# Nanobody substitutions against a bacterial DZANK-type protein

The target is a DZANK-type domain-containing protein from bacteria: MAVCNRCGKEMSDASVTTCEGNDSVTYPDGKALPTVPYDPGRLHLPKWFRCPDCNVVPGGRHHSNCDQEYCPNCGGQLISCDCFDAV

Our starting nanobody, numbered sequentially along its chain, is: QVQLVETGGGLVQPGGSLKLSCAASGSTSSIIYYGWYRQAPGKQRELVATMYGDRPEISEDSVKGRFTISRDNAKNTVYLQMNSLKPEDTAVYYCNAISKYYHTTYYWGQGTQVTVSS

Predicted structure:
């Protein structure tokens, strides 16, 4: 398991519930949107189910590079969506 | 890549029993979670039971005491035993799995119909 580059916390530590400082996404054009918190209900998972990639609790903010984080602009996968392509 | 196939659905009278199977194939060693879900016509899909690793849980209050989830690791199969069936249990039942290998992937079966009617 790895330490998050943003908040410095160990992601496998069950006492770590959220990534401090993951409040907004800034895009190449300067637009900033609030991050999408982890919601297991979006995938019909149990309400207690922690993020299977970055281990945050429901309502928590995803750790850096989490493959489960959605882009607030397009709704796709944040780490791979086209919203960060040069304008 | 994982494939899930549900079997065991059918028509049953109220009070009857059915045992559903979810057979997983492919890269099954990376599966960390199985879930049984159901969706009745005109209703949202709802979580019925989970198998998180080897820990079973019945998630829907209306089926507690009537439904049991179990697992056969040698067959890569998860079962849903449904007893004392009621008309309100009528739905398509789906198996879901979460695999964590390089990245997290969600898999769904095609579903099996359960109909409880006289």
């Amino acid at each position: 398991m790895a330490v998050c580059n943003r908040c410095g916390k160990e992601m496998s530590d069950a006492s770590v519930t959220t990534c401090e400082g993951n409040d907004s996404v800034t895009y190449p054009d300067g637009k900033a949107l609030p991050t999408v918190p982890y919601d297991p209900g979006r995938l019909h998972l149990p309400k207690w189910f922690r993020c299977p990639d970055c281990n945050v609790v429901p309502g928590g903010r995803h750790h850096s590079n989490c493959d489960q984080e959605y882009c607030p602009n397009c709704g796709g996968q944040l780490i791979s969506c086209d919203c960060f392509d040069a304008v | 890549q994982v494939q899930l196939v549900e079997t065991g659905g059918g028509l049953v009278q109220p009070g009857g029993s059915l045992k559903l199977s979810c057979a997983a194939s492919g890269s099954t060693s990376s599966i960390i979670y199985y879930g049984w879900y159901r969706q009745a016509p005109g209703k949202q899909r709802e979580l019925v039971a989970t198998m998180y690793g080897d820990r079973p849980e019945i998630s829907e209050d209306s089926v507690k005491g009537r439904f049991t989830i179990s697992r056969d690791n040698a067959k890569n199969t998860v079962y849903l035993q449904m007893n004392s069936l009621k008309p309100e249990d009528t739905a398509v039942y789906y198996c879901n799995a979460i695999s964590k290998y390089y990245h997290t992937t969600y898999y769904w079966g095609q579903g099996t119909q359960v109909t409880v009617s006289s």

All structures and binding effects here are computed rather than measured, and the predictions may be mistaken.

Variant 1. We begin in the nanobody's CDR2 with Y52R and E57P. Y52 rests against the target's W48 and F49, while E57 lies along W48 and hydrogen-bonds to it. Predicted binding is much weaker, and no reliable bound arrangement emerges. Arginine is probably a poor stand-in for a ring between two aromatics, and proline cannot supply glutamate's side-chain hydrogen bond. The starting design remains the baseline.

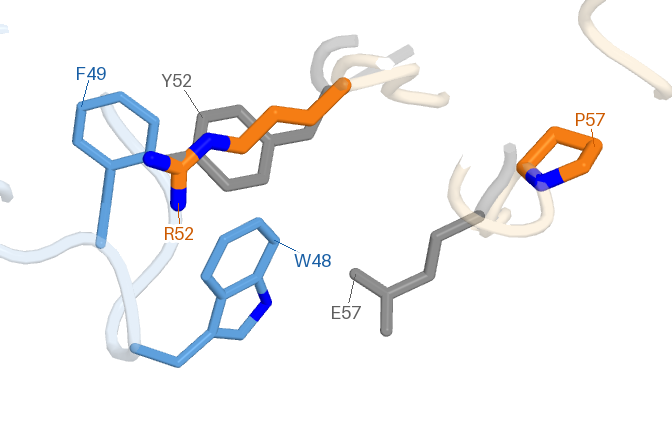
Y52R and E57P are overlaid on the baseline pose near the target's W48 and F49, with old side chains gray, new ones orange and target residues blue. These views use one predicted model apiece and draw its polar contacts as dashes; a bond that most other predictions lack is treated as absent in the text.

Variant 2. Next come E57M, I98V and Y106A. E57 is the partner of the target's W48. In CDR3, I98 sits against the target's L45 and F49, and Y106 covers its L43 and Q68, hydrogen-bonding to the latter. Predicted affinity decreases sharply, with no dependable placement of the nanobody. Two side chains shrink and two hydrogen-bonding groups disappear, so the losses may well add up.

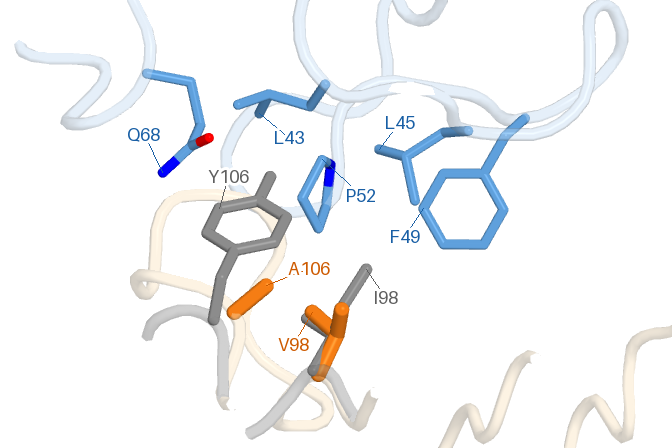
Y106A and I98V are superimposed on the baseline pose beside the target's L43, L45, F49 and Q68.

Variant 3. Now we stay within CDR3: S99A, T104V and Y106H. S99 has no lasting contact. T104 touches the target's P52 and Q68 and makes two hydrogen bonds to its D67, one through the backbone; Y106 spans the target's L43 and Q68. The result is far weaker predicted binding and an uncertain pose. Histidine may be too short to replace tyrosine, although we cannot separate the three effects.

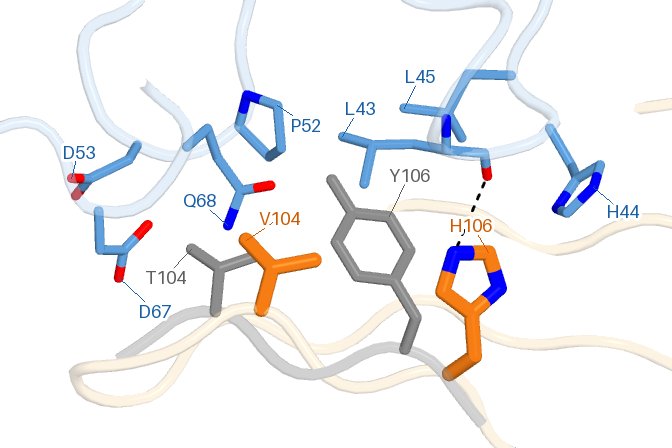
T104V and Y106H appear with the target's L43, P52, D67 and Q68.

Variant 4. Here T104V, at the position beside the target's P52, D67 and Q68, is paired with T105Y, whose threonine has no consistent contact. Predicted affinity increases, and this becomes the baseline. V104 gives up the side-chain hydrogen bond but keeps the backbone one, and now also touches the target's D53. The nanobody's H103 gains a hydrogen bond to the target's D67, while Y105 stays unengaged. Valine, shaped like threonine but nonpolar, may suit the neighboring proline ring. Its success here also points suspicion for variant 3 toward Y106H or S99A.

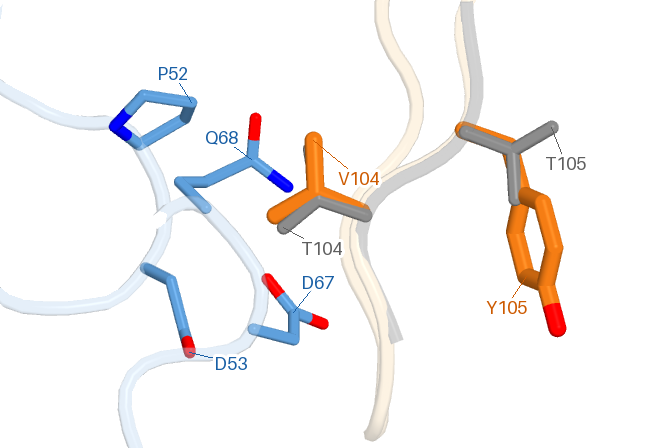
T104V and T105Y are shown with the target's P52, D53, D67 and Q68.

Variant 5. We turn to I32L and Y33T in CDR1, with K100I in CDR3. I32 only grazes the target's P52, Y33 lies across its L45, P46 and F49, and K100 forms a salt bridge with its D53. Predicted binding is much weaker, and the complex is too uncertain to read. Threonine probably cannot cover that broad hydrophobic patch, and isoleucine offers the aspartate no charge.

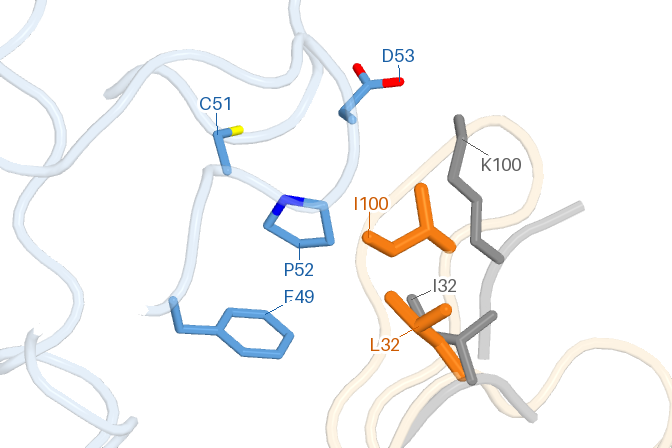
K100I and I32L are placed on the baseline pose near the target's F49, P52 and D53.

Variant 6. Take Y52L, I98F and H103Y together. Y52 meets the target's W48 and F49, I98 its L45 and F49, and H103 hydrogen-bonds to its D67. We see a large decrease in predicted affinity, without a credible bound structure. Both changes around the target's F49 stay hydrophobic, which suggests that shape matters too: leucine lacks a flat face, and phenylalanine may crowd the space isoleucine fills.

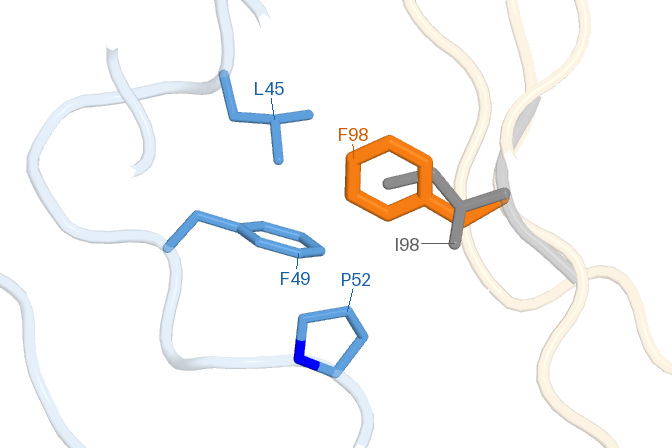
I98F is overlaid on the baseline pose among the target's L45, F49 and P52.

Variant 7. This one combines T50S in CDR2 with K100S and Y106V. The original residues contact the target's P46, its D53, and its L43 and Q68, respectively. Again predicted binding is far weaker, and the nanobody finds no convincing position. Every replacement is smaller, so we probably lose reach in three places, along with a salt bridge and a hydrogen bond.

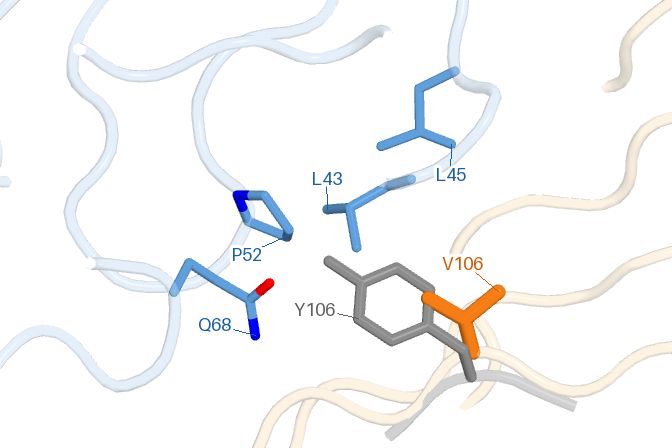
Y106V is drawn with the target's L43, L45, P52 and Q68.

Variant 8. Consider Y33F with the CDR3 substitutions Y101D and H103R. Y33 covers the target's L45, P46 and F49, Y101 has no stable contact, and H103 hydrogen-bonds to the target's D67. Predicted binding is stronger, so we carry all three forward. F33 retains the same partners, suggesting that the ring matters more than its hydroxyl. D101 remains unengaged, and R103 lies against D67 without the earlier hydrogen bond. A positive charge near that aspartate could help, but no salt bridge appears, and the contacts alone do not explain the gain.

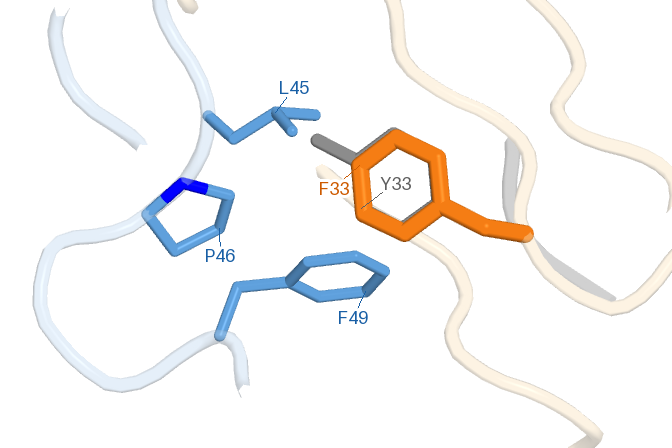
Y33F is shown against the target's L45, P46 and F49.

Variant 9. Three tyrosines change next: Y52F, Y102F and Y106N. Y52 leans on the target's W48 and F49, Y102 in CDR3 just brushes its D53, and Y106 engages its L43 and Q68. Predicted affinity decreases steeply, leaving no trustworthy pose. The first two substitutions remove only hydroxyls, whereas Y106N removes a whole ring. That makes it the likeliest cause, though the hydroxyls may matter too.

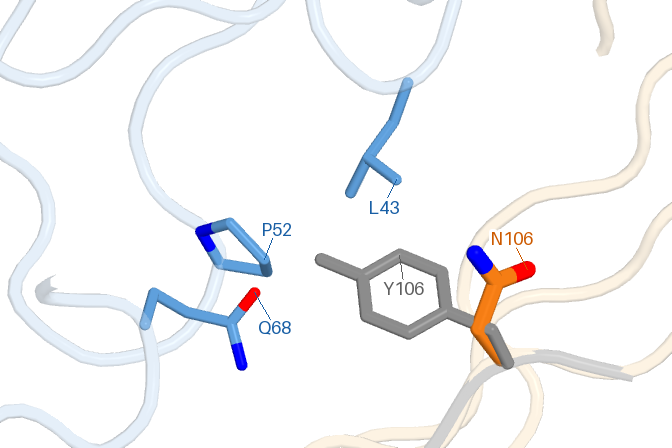
Y106N is superimposed on the baseline pose beside the target's L43, P52 and Q68.

Variant 10. R103H and V104T restore two starting residues. In the baseline, R103 rests on the target's D67, and V104 touches its P52, D53 and Q68 while bonding to D67 through the backbone. This gives weaker predicted binding. T104 recovers its side-chain hydrogen bond to D67 but loses D53, and H103 scarcely reaches D67. So an extra hydrogen bond does not guarantee a gain; the arginine and valine pair seems to fit better, and we keep it.

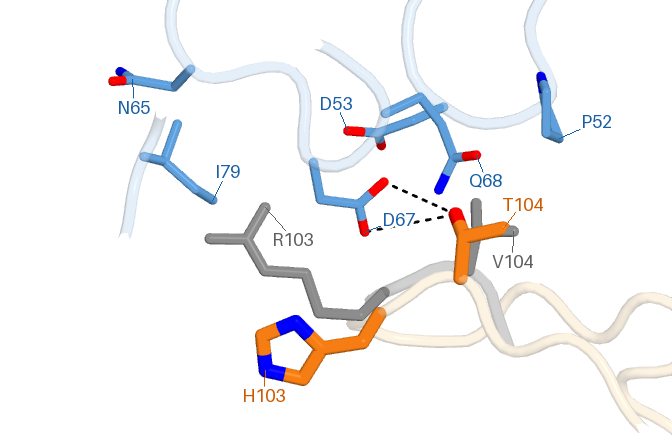
V104T and R103H appear with the target's P52, D53, D67 and Q68.

Variant 11. Now Y52L, at the contact with the target's W48 and F49, is joined by R103F, beside its D67. There is a large decrease in predicted affinity. This time we can inspect the contacts: L52 hardly touches either aromatic, while F103 still lies against D67. Lost packing at position 52 is the apparent reason, though removing the positive charge next to an aspartate may contribute.

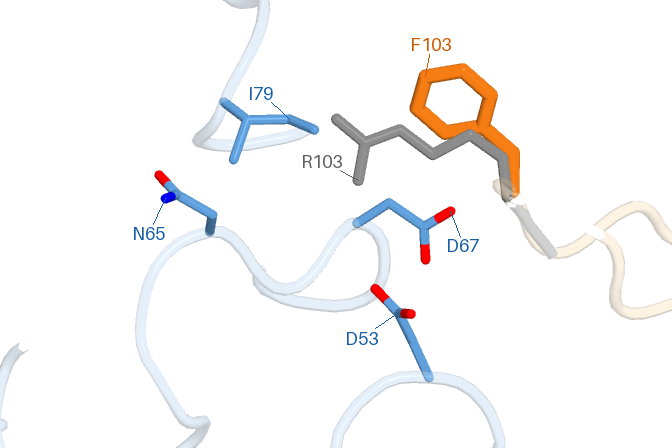
R103F is drawn with the target's D53, N65, D67 and I79.

Variant 12. We try F33Y and Y34R in CDR1, with P56L in CDR2. F33 covers the target's L45, P46 and F49; neither Y34 nor P56 has a persistent contact. Predicted affinity increases, giving us a new baseline. Y33 keeps the same partners, and R34 and L56 make no steady contacts, but the nanobody's unchanged R55 now settles against the target's W48. Removing the adjacent proline may let CDR2 adjust, and arginine stacks well on tryptophan. Still, we cannot credit any one substitution.

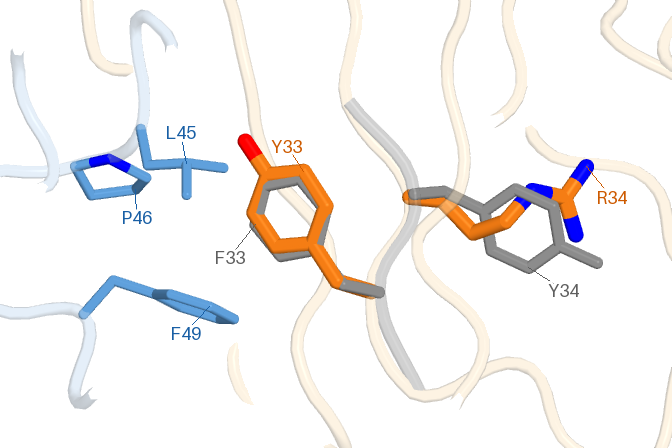
F33Y and Y34R are shown with the target's L45, P46 and F49.

Variant 13. Within CDR2, we make T50A and R55Y. T50 sits against the target's P46, and R55 against its W48. Predicted binding is weaker. A50 makes only a glancing contact with P46, and Y55 has no steady partner. Alanine is probably too small, and tyrosine, though aromatic, apparently cannot follow arginine's flexible path to the tryptophan.

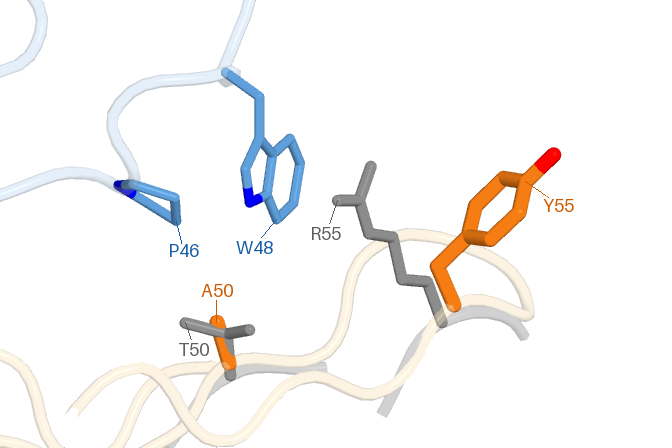
T50A and R55Y appear beside the target's P46 and W48.

Variant 14. Here are R55K, I98G and K100F. R55 contacts the target's W48, I98 its L45 and F49, and K100 pairs with its D53. Predicted affinity decreases greatly, and the binding mode is unresolved. Glycine likely leaves a gap and loosens CDR3, phenylalanine cannot form the salt bridge, and lysine lacks arginine's flat stacking group.

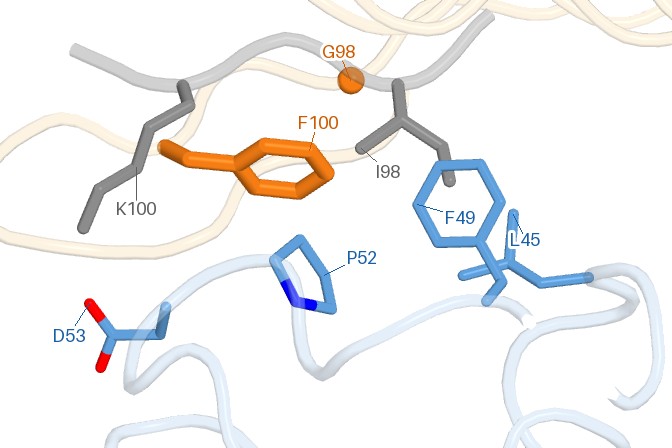
K100F and I98G are drawn with the target's L45, F49, P52 and D53.

Variant 15. Y33T and Y52N replace two rings that share the target's F49; Y33 also touches its L45 and P46, and Y52 its W48. Much weaker predicted binding follows, with no well-defined complex. Short polar side chains would plausibly leave most of this hydrophobic stretch uncovered.

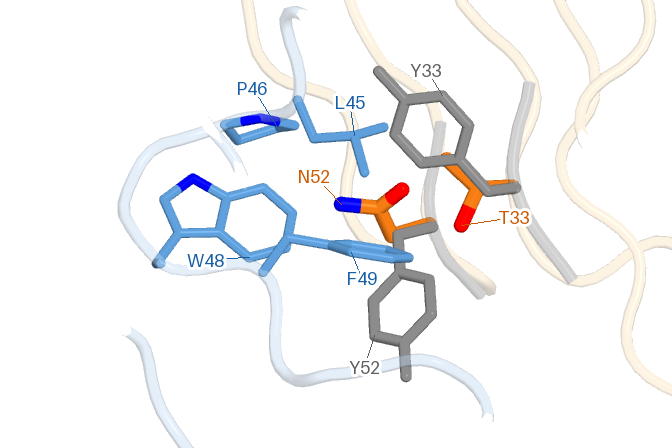
Y52N and Y33T are overlaid on the baseline pose near the target's L45, P46, W48 and F49.

Variant 16. We make Y33D, Y52W and R55K. Y33 faces the target's L45, P46 and F49, Y52 its W48 and F49, and R55 its W48. Predicted binding is far weaker, and no pose can be trusted. Aspartate puts a charge against nonpolar residues, which is probably costly. Tryptophan may also be too bulky, but this combination cannot tell us.

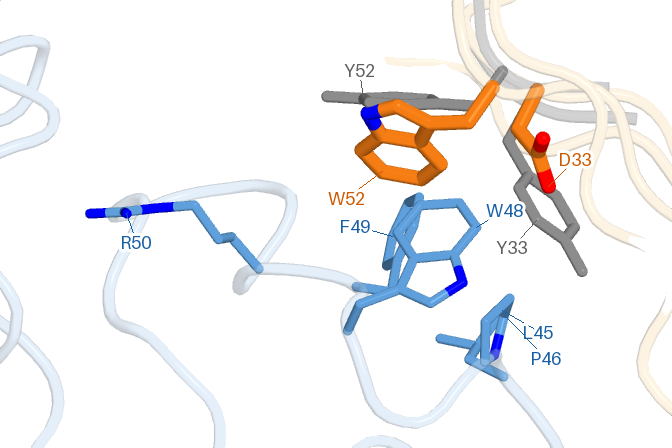
Y52W and Y33D are placed on the baseline pose beside the target's L45, P46, W48 and F49.

The best design is therefore variant 12, which differs from the start by Y34R, P56L, Y101D, H103R, T104V and T105Y. Its predicted binding is much stronger than the starting nanobody's, although the modelled interface is only moderately certain.

Its sequence is: QVQLVETGGGLVQPGGSLKLSCAASGSTSSIIYRGWYRQAPGKQRELVATMYGDRLEISEDSVKGRFTISRDNAKNTVYLQMNSLKPEDTAVYYCNAISKDYRVYYYWGQGTQVTVSS

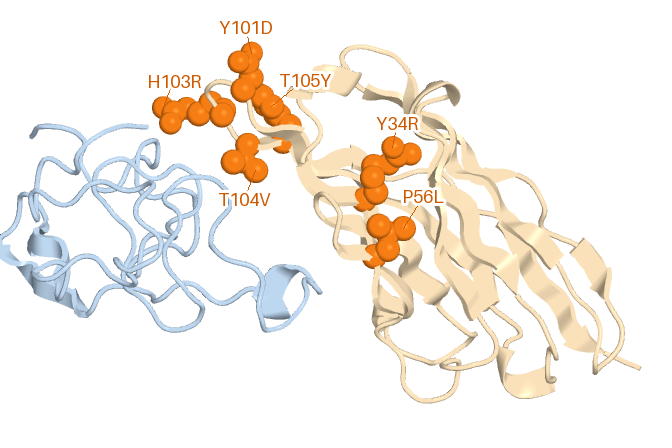
The final complex shows the target in pale blue, the nanobody in pale orange and side chains that differ from the start as orange spheres.

So what does this target want? The predictions favor close coverage of its L45, P46, W48 and F49 loop. On the nanobody, that means tyrosine or phenylalanine at 33, tyrosine at 52 and isoleucine at 98, with T50 against the target's P46 and with R55 and the hydrogen-bonding E57 against its W48. Two framework residues, never varied, also contribute: Y37 hydrogen-bonds to the backbone of the target's H44, and L47 touches its P46.

For CDR3, the predictions favor K100 opposite the target's D53, R103 beside its D67, and a compact nonpolar V104 by its P52, with the backbone bond to D67 intact. Y106 supplies a ring for the helical L43 of the target and a hydrogen bond for its Q68.

They disfavor small or charged residues at 33, losing the charge at 100, and replacing Y52, I98 or Y106, even with similar side chains. Because substitutions always come in groups, each of these preferences is an inference. The gains in predicted affinity all preserve that core and change the residues around it.